User: An arginine sits at the end of a short helix in hydrogenase maturation protease, its positive charge right beside a patch of nonpolar side chains. That site is the target for a 72-residue minibinder.

Target sequence: MSADNDATKNANKPLRRILIIAYGADSEADARVASKLLEELRERSIADSWWLTLIEDDALRLEHALDLRPNDLAIFIDTSMHGKAPFEFNEILTGGSAPILPVADAVLPSDLLHALATIGRQGTLPPSFRLTMPLSTEQSGKDIAPTSDASITAAVDFLENLLGDTSNAHWRSEINS

Starting binder: SSLPIRIPFNGGIIDLTLTDEGVIVEPEDPELLTPDVLIAIDLIYLHYKETGDPEKTREEAKRFFKYLRELQ

Co-folded model of the target and the binder:
Amino acid sequence: MSADNDATKNANKPLRRILIIAYGADSEADARVASKLLEELRERSIADSWWLTLIEDDALRLEHALDLRPNDLAIFIDTSMHGKAPFEFNEILTGGSAPILPVADAVLPSDLLHALATIGRQGTLPPSFRLTMPLSTEQSGKDIAPTSDASITAAVDFLENLLGDTSNAHWRSEINS
Amino acid sequence: SSLPIRIPFNGGIIDLTLTDEGVIVEPEDPELLTPDVLIAIDLIYLHYKETGDPEKTREEAKRFFKYLRELQ
């Protein structure tokens, strides 16, 4: 009698391709957060995985749609003066009817998704998420400080958790509204 | 219609002519038109439709193909 138990094989899902783009748009503090976050993430063993693409840039531009299209999930990492510590994690919704491309050189993640949807060559758009790191001002409100080391480490631990289970359901359960 | 945007790519040339009704694509070799290239061309034309500015679109096209070369 053969006991052909393939439950592990039947329960396994194939690995998915993941894009993480960190960008600093408006200040030296933004750029420092993106750089430090990705530097710390790259120290984790999971960051060397063939299915993960990490991009750092000074701004998001329309050509980043070319990075987005071959992936199954995407995370756009940015900063906010009004962000909540340690970070916020939300899904990017594309259901609006706003113009697809702004005239400005820098674009939003939703602009990339809208552009790919509009040209119609992409089958399924990757569910995309935004991880927002808080910036702070000093008491005067004029000096912008980068995100704290504790918040950066918390975000990297959080990203490692997401990368450990790349299902849509897992990522959506982690949204912190 | 506007003057063609001449793009060197993968050892050949791709000429793009932006019109109000579409983009005319003239590759030196049809094999230059990979799926990524076709997507880039569609995004460039979308930019043209939104801006109406052929010189700004020419600059965007150069950035797209520079970026696409780096992805290779």

How do the two meet?

Advisor: Every structure and every effect on binding described here is a computed prediction, with nothing measured. The arginine is target Arg69, which forms a salt bridge with Asp36 in the binder's first helix. Along that helix, binder Ile39, Asp42, Leu43 and Leu46 cover a target surface that includes Ala115, Thr118, Ile119 and Arg121. From the second helix, binder Phe64, Tyr67 and Leu68 meet the target stretch from Leu62 to Asp67. Each variant is compared with the parent sequence, meaning the best binder so far.

User: What does Leu38→Ile/Glu60→Tyr do to the binder?

Advisor: This variant ranks higher than the start. In the first helix, Ile38 rests against target Arg121, which leucine only grazes. In the second, Glu60 lies near the target's acidic Glu63 and Asp105. Tyrosine finds no stable partner here, but probably relieves that repulsion, and binder Arg63 gains a salt bridge to target Glu63. Either substitution could be responsible, and both enter the parent sequence.

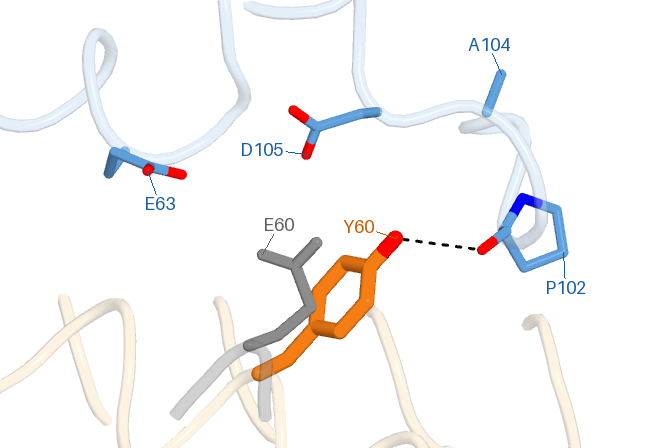
Glu60→Tyr near target Glu63, Pro102, Ala104 and Asp105, with the old side chain gray, the new one orange and target residues blue. Dashes in these pictures mark polar contacts in a single prediction; the text follows the consensus of the predictions, so the two can differ.

User: How about Ile39→Tyr/Tyr67→Arg?

Advisor: The pair is predicted to be neutral, so the parent sequence stays. Tyr39 gives up isoleucine's contact with target Leu66 but reaches Leu116 and hydrogen bonds to Gln122. Arg67 replaces a hydrogen bond to target Asp67 with a salt bridge. These look like even trades.

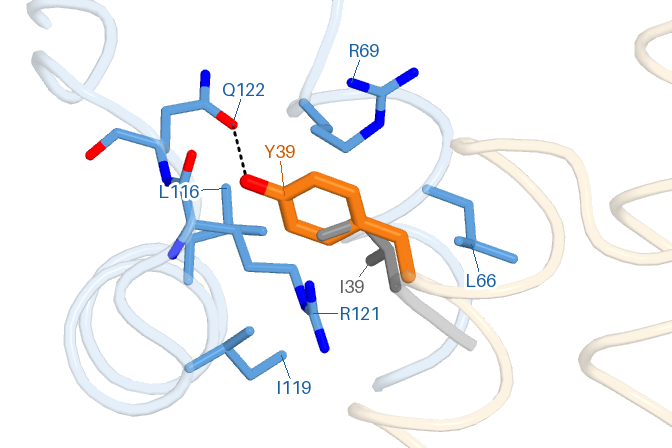
Ile39→Tyr among target Leu66, Arg69, Leu116, Ile119, Arg121 and Gln122.

User: And Leu43→Gln/Phe64→His?

Advisor: It scores far below the parent sequence and is dropped. In the parent, Leu43 lies against target Ala115 and Ile119, and Phe64 against target Leu62 and Glu63. The variant cannot be placed reliably on the target. Burying polar groups on a largely nonpolar surface is a likely cost, though the two substitutions cannot be separated.

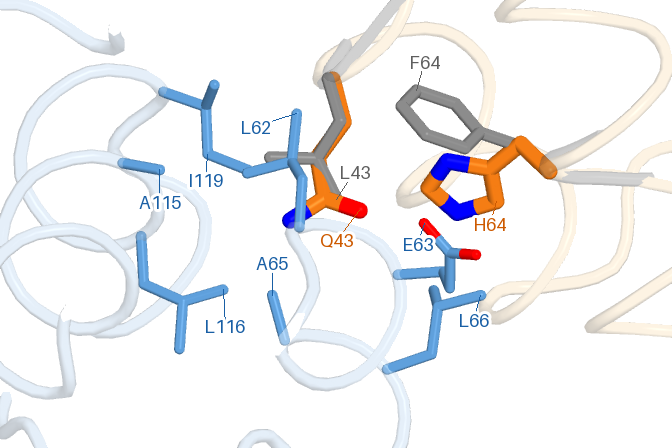
Leu43→Gln/Phe64→His laid onto the parent's pose, with target Leu62, Glu63, Leu66, Ala115 and Ile119.

User: What happens with Pro27→Ala/Asp36→Glu?

Advisor: It ranks level with the parent sequence and is not kept. Binder position 27, in a strand, has no lasting target contact with either residue. Glu36 makes the same salt bridge to target Arg69 as aspartate, suggesting that either length of acid serves.

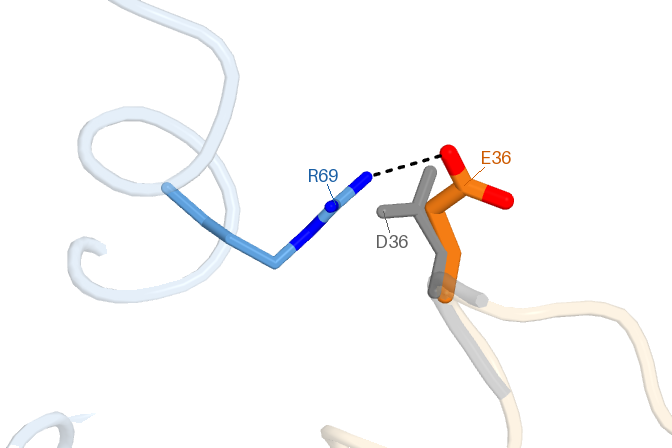
Asp36→Glu beside target Arg69.

User: Where does Pro8→Glu/Ile39→Lys rank?

Advisor: It ranks far worse, and the parent sequence stands. Binder Pro8 is a strand residue with no regular target partner, whereas Ile39 nestles among target Leu66, Arg69, Ile119 and Arg121. No dependable complex emerges for the variant. A lysine between two arginines is the more plausible cause, although Glu8 could also affect the binder's fold.

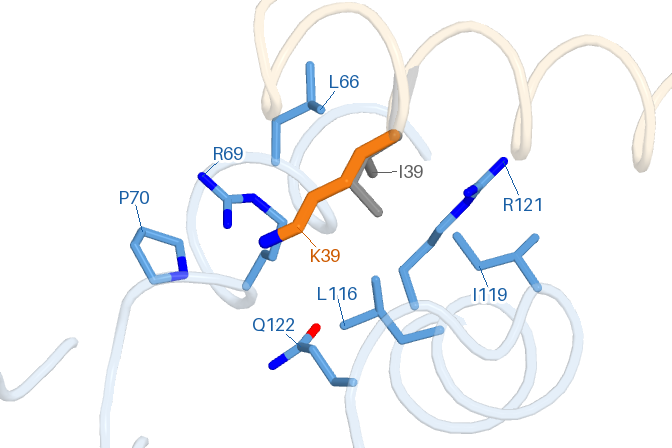
Ile39→Lys laid onto the parent's pose, with target Leu66, Arg69, Ile119 and Arg121.

User: What about Asp42→Tyr alone?

Advisor: This substitution is predicted to be strongly deleterious and is rejected. Asp42, in the first helix, touches target Ile119 and pairs with Arg121. With tyrosine, the binder's placement becomes uncertain. The charge is gone, and the large ring may not fit the space an aspartate occupies.

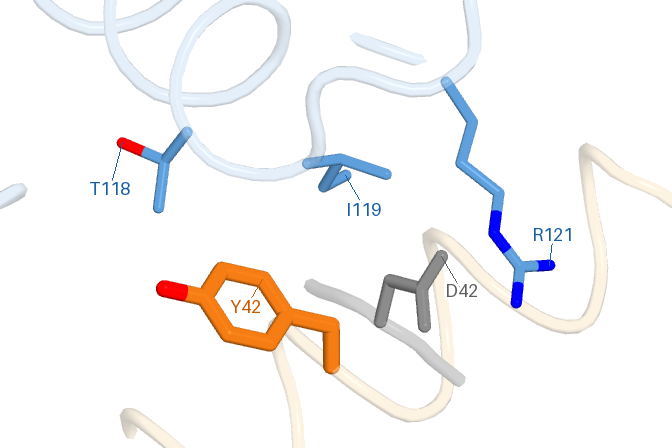
Asp42→Tyr beside target Thr118, Ile119 and Arg121.

User: And Asp42→Arg/Thr51→Met?

Advisor: The variant ranks far lower, so neither substitution is kept. It has no trustworthy bound arrangement to inspect, but Arg42 would put a long, positive side chain next to target Arg121, where the parent has a salt bridge. Binder Thr51 makes no consistent target contact, so suspicion falls mainly on position 42.

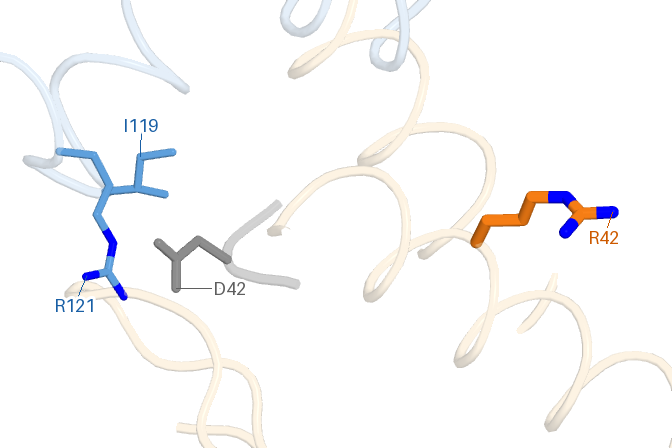
Asp42→Arg laid onto the parent's pose, with target Ile119 and Arg121.

User: How does Asp42→Asn/Leu71→Phe fare?

Advisor: It scores about the same as the parent sequence, which is retained. Asn42 still touches target Ile119 but loses the salt bridge to Arg121. Near the end of the second helix, Phe71 leans on target Asp67, which leucine only brushes. Unless that gain hides a loss, small size seems to matter more than charge at position 42, which would fit the tyrosine and arginine results too.

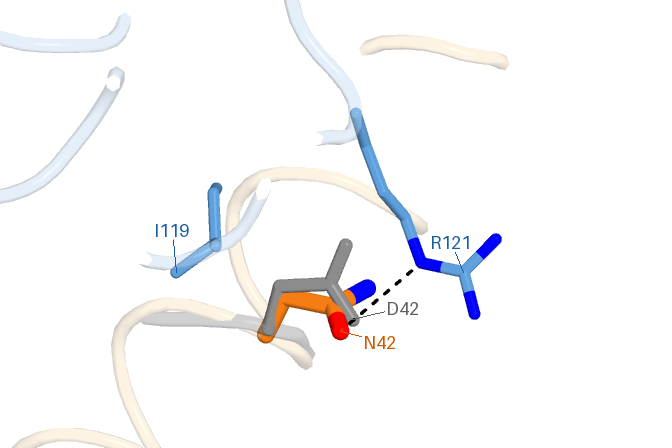
Asp42→Asn beside target Ile119 and Arg121.

User: What is the effect of Arg63→Tyr?

Advisor: The prediction is neutral, and arginine stays. From the second helix, binder Arg63 forms salt bridges with target Glu63 and Asp105. Tyrosine loses both but remains against Glu63 and hydrogen bonds to it, which may compensate.

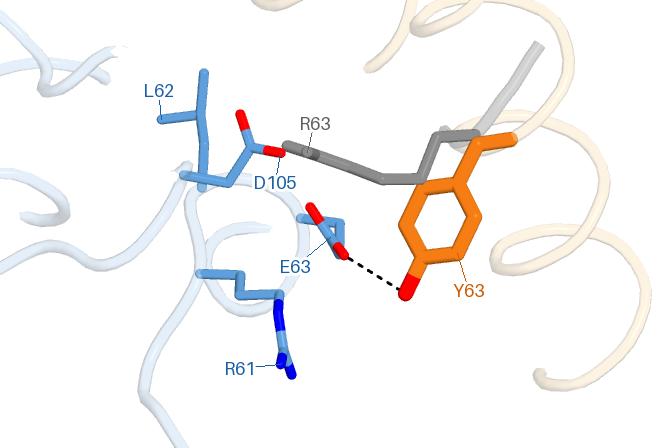
Arg63→Tyr near target Arg61, Leu62, Glu63 and Asp105.

User: And Ile39→Met/Phe64→Leu?

Advisor: This one ranks alongside the parent sequence without replacing it. Met39 keeps target Leu66 and Arg69, exchanging Ile119 and Arg121 for Leu116. Leu64 keeps target Glu63 and meets Leu66 in place of Leu62. Both positions appear to accept a different nonpolar shape.

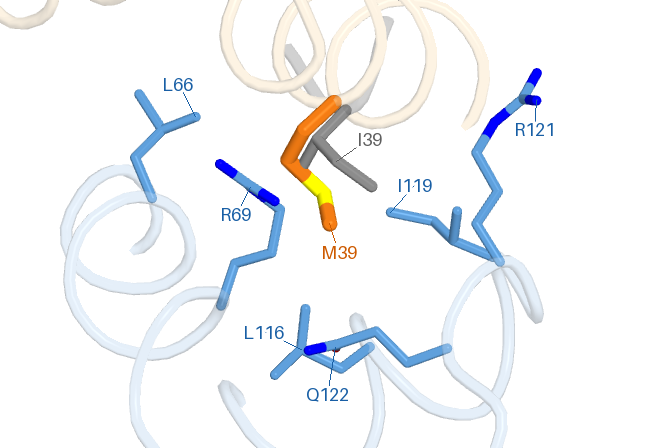
Ile39→Met among target Leu66, Arg69, Leu116, Ile119 and Arg121.

User: What does Pro35→Glu do?

Advisor: It scores above the parent sequence. Proline, at the start of the first helix, hardly reaches target Arg69. Glutamate lies against it and forms salt bridges with both Arg69 and Arg121, so the gain plausibly comes from matching their positive charge. In this model, binder Ile38 and Asp42 lose their packing and salt bridge, respectively, with target Arg121, and binder Ile39 parts from target Ile119. Glu35 is carried forward.

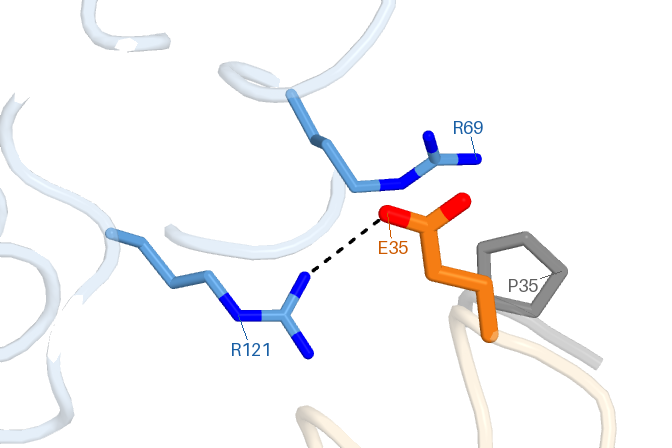
Pro35→Glu beside target Arg69 and Arg121.

User: How about His47→Val/Lys56→Ile?

Advisor: The pair is predicted to be strongly beneficial, and both substitutions join the parent sequence. His47, in the first helix, only skims target Val103, and Val47 is just as marginal against target Leu62. Position 56, in the second helix, has no stable target contact before or after. Elsewhere, binder Ala40 gains contact with target Leu66 as binder Phe64 loses it, and binder Arg63 loses its bridge to target Asp105. These contacts do not explain so large a gain.

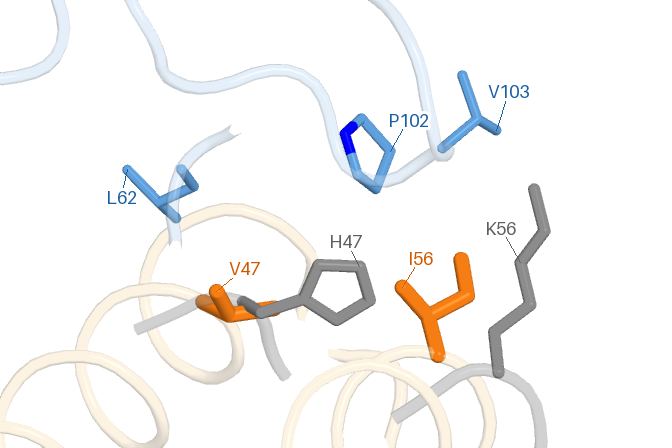
His47→Val/Lys56→Ile near target Leu62, Pro102 and Val103.

User: Where does Gly12→Lys/Tyr60→Thr rank?

Advisor: About level with the parent sequence, and it is set aside. Binder position 12, in a strand, stays without a target partner. In the current parent, Tyr60 rests on target Leu62 and Val103. Threonine loses those contacts, while binder Ile56 picks up target Val103 and binder Phe64 regains target Leu66, perhaps making up the difference.

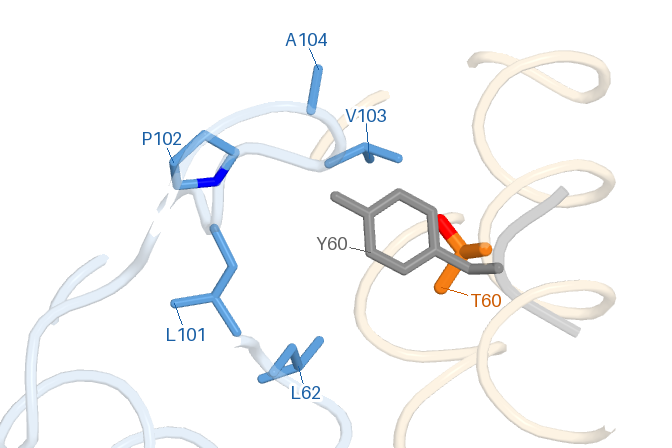
Tyr60→Thr near target Leu62, Leu101, Pro102, Val103 and Ala104.

User: What happens with Leu43→Lys?

Advisor: It ranks far worse and is discarded. Leu43 sits in a nonpolar patch formed by target Leu66, Ala115 and Ile119, and the lysine variant finds no convincing position on the target. With just one substitution, the loss belongs to position 43, probably because a charge would have to shed its water there with no partner to pair with.

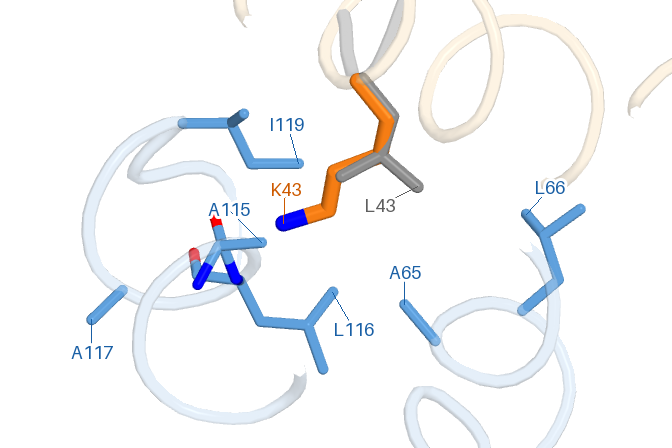
Leu43→Lys laid onto the parent's pose, with target Ala65, Leu66, Ala115 and Ile119.

User: And Ile56→Lys/Tyr60→Val?

Advisor: Together they are predicted to be neutral, leaving the parent sequence unchanged. Val60 loses the ring's contacts with target Leu62 and Val103, while the restored Lys56 lies along Val103. Lysine's return at no evident cost hints that Val47 matters more in the earlier pair, but the change at position 60 leaves that open.

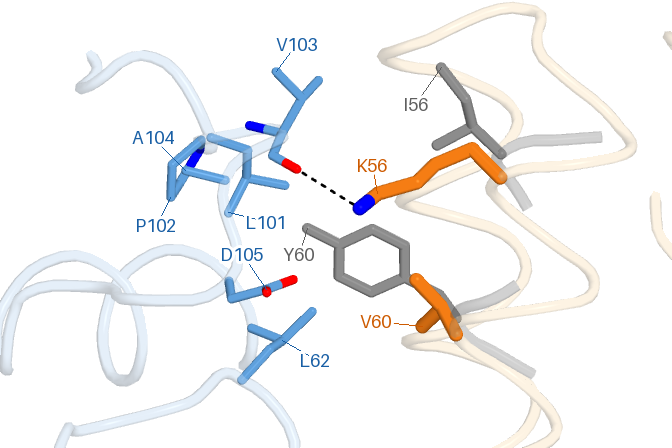
Ile56→Lys/Tyr60→Val near target Leu62, Pro102, Val103 and Asp105.

User: What about Tyr60→Thr by itself?

Advisor: It scores on a par with the parent sequence, so tyrosine remains. Threonine only just reaches target Val103, while binder Glu50 gains contact with target Ile100 and binder Phe64 with target Leu66. The ring seems dispensable, consistent with any earlier benefit at position 60 coming from removal of the acid.

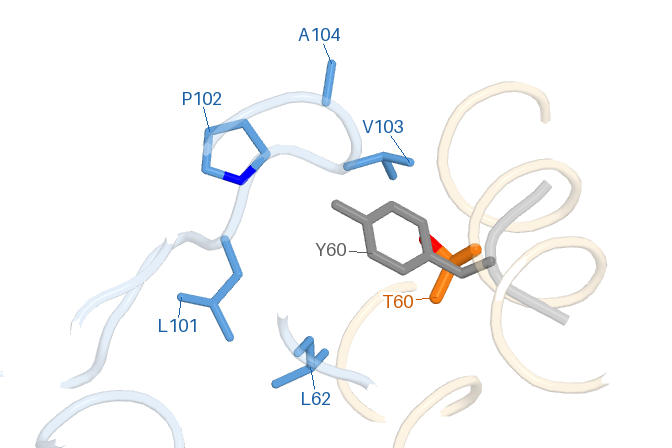
Tyr60→Thr beside target Leu62 and the loop from Leu101 to Ala104.

User: How does Asp36→Glu/Leu43→Asp fare?

Advisor: It scores far below the parent sequence and is not adopted. The parent's Asp36 pairs with target Arg69, and its Leu43 covers target Leu66, Ala115 and Ile119, but the variant yields no reliable complex. Since Glu36 is tolerated in an earlier variant, the likely cause is a carboxylate in that nonpolar patch.

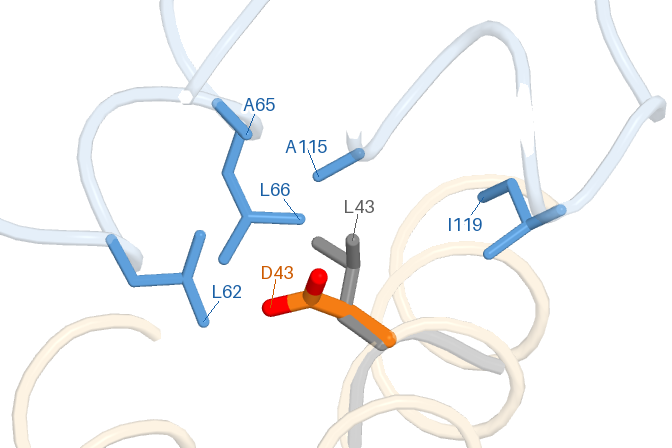
Leu43→Asp laid onto the parent's pose, with target Leu62, Ala65, Leu66, Ala115 and Ile119.

User: Which design ranks best overall, and what does this target want from a binder?

Advisor: The best carries Pro35→Glu/Leu38→Ile/His47→Val/Lys56→Ile/Glu60→Tyr. It ranks far higher than the start, and its interface is predicted with confidence.

Final sequence: SSLPIRIPFNGGIIDLTLTDEGVIVEPEDPELLTEDVIIAIDLIYLVYKETGDPEITREYAKRFFKYLRELQ

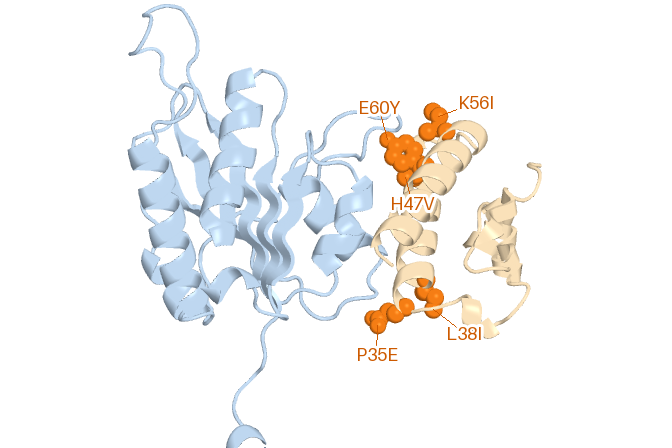
The whole final complex, with the target pale blue, the binder pale orange and side chains that differ from the start as orange spheres.

The predictions favor a nonpolar center on the binder's first helix. Leu43 covers target Leu66, Ala115 and Ile119, flanked by binder Ile39, Ala40 and Leu46. Every variant with a polar or charged residue at 43 ranks far lower. Position 39 appears to accept methionine or tyrosine, while lysine is suspect.

Beside that center, they favor acids at binder positions 35 and 36, facing target Arg69, and a compact aspartate or asparagine at 42. Asp42 pairs with target Arg121 again in the final model.

On the second helix, they favor a nonpolar residue at 64, hydrogen bonding or positive side chains at 63 and 67 for target Glu63 and Asp67, and an uncharged residue at 60. Val47 and Ile56 are favored as a pair, for reasons the contacts leave unclear. The changes to avoid, on these predictions, are polarity in the nonpolar center, bulk at position 42 and positive charge facing the two target arginines.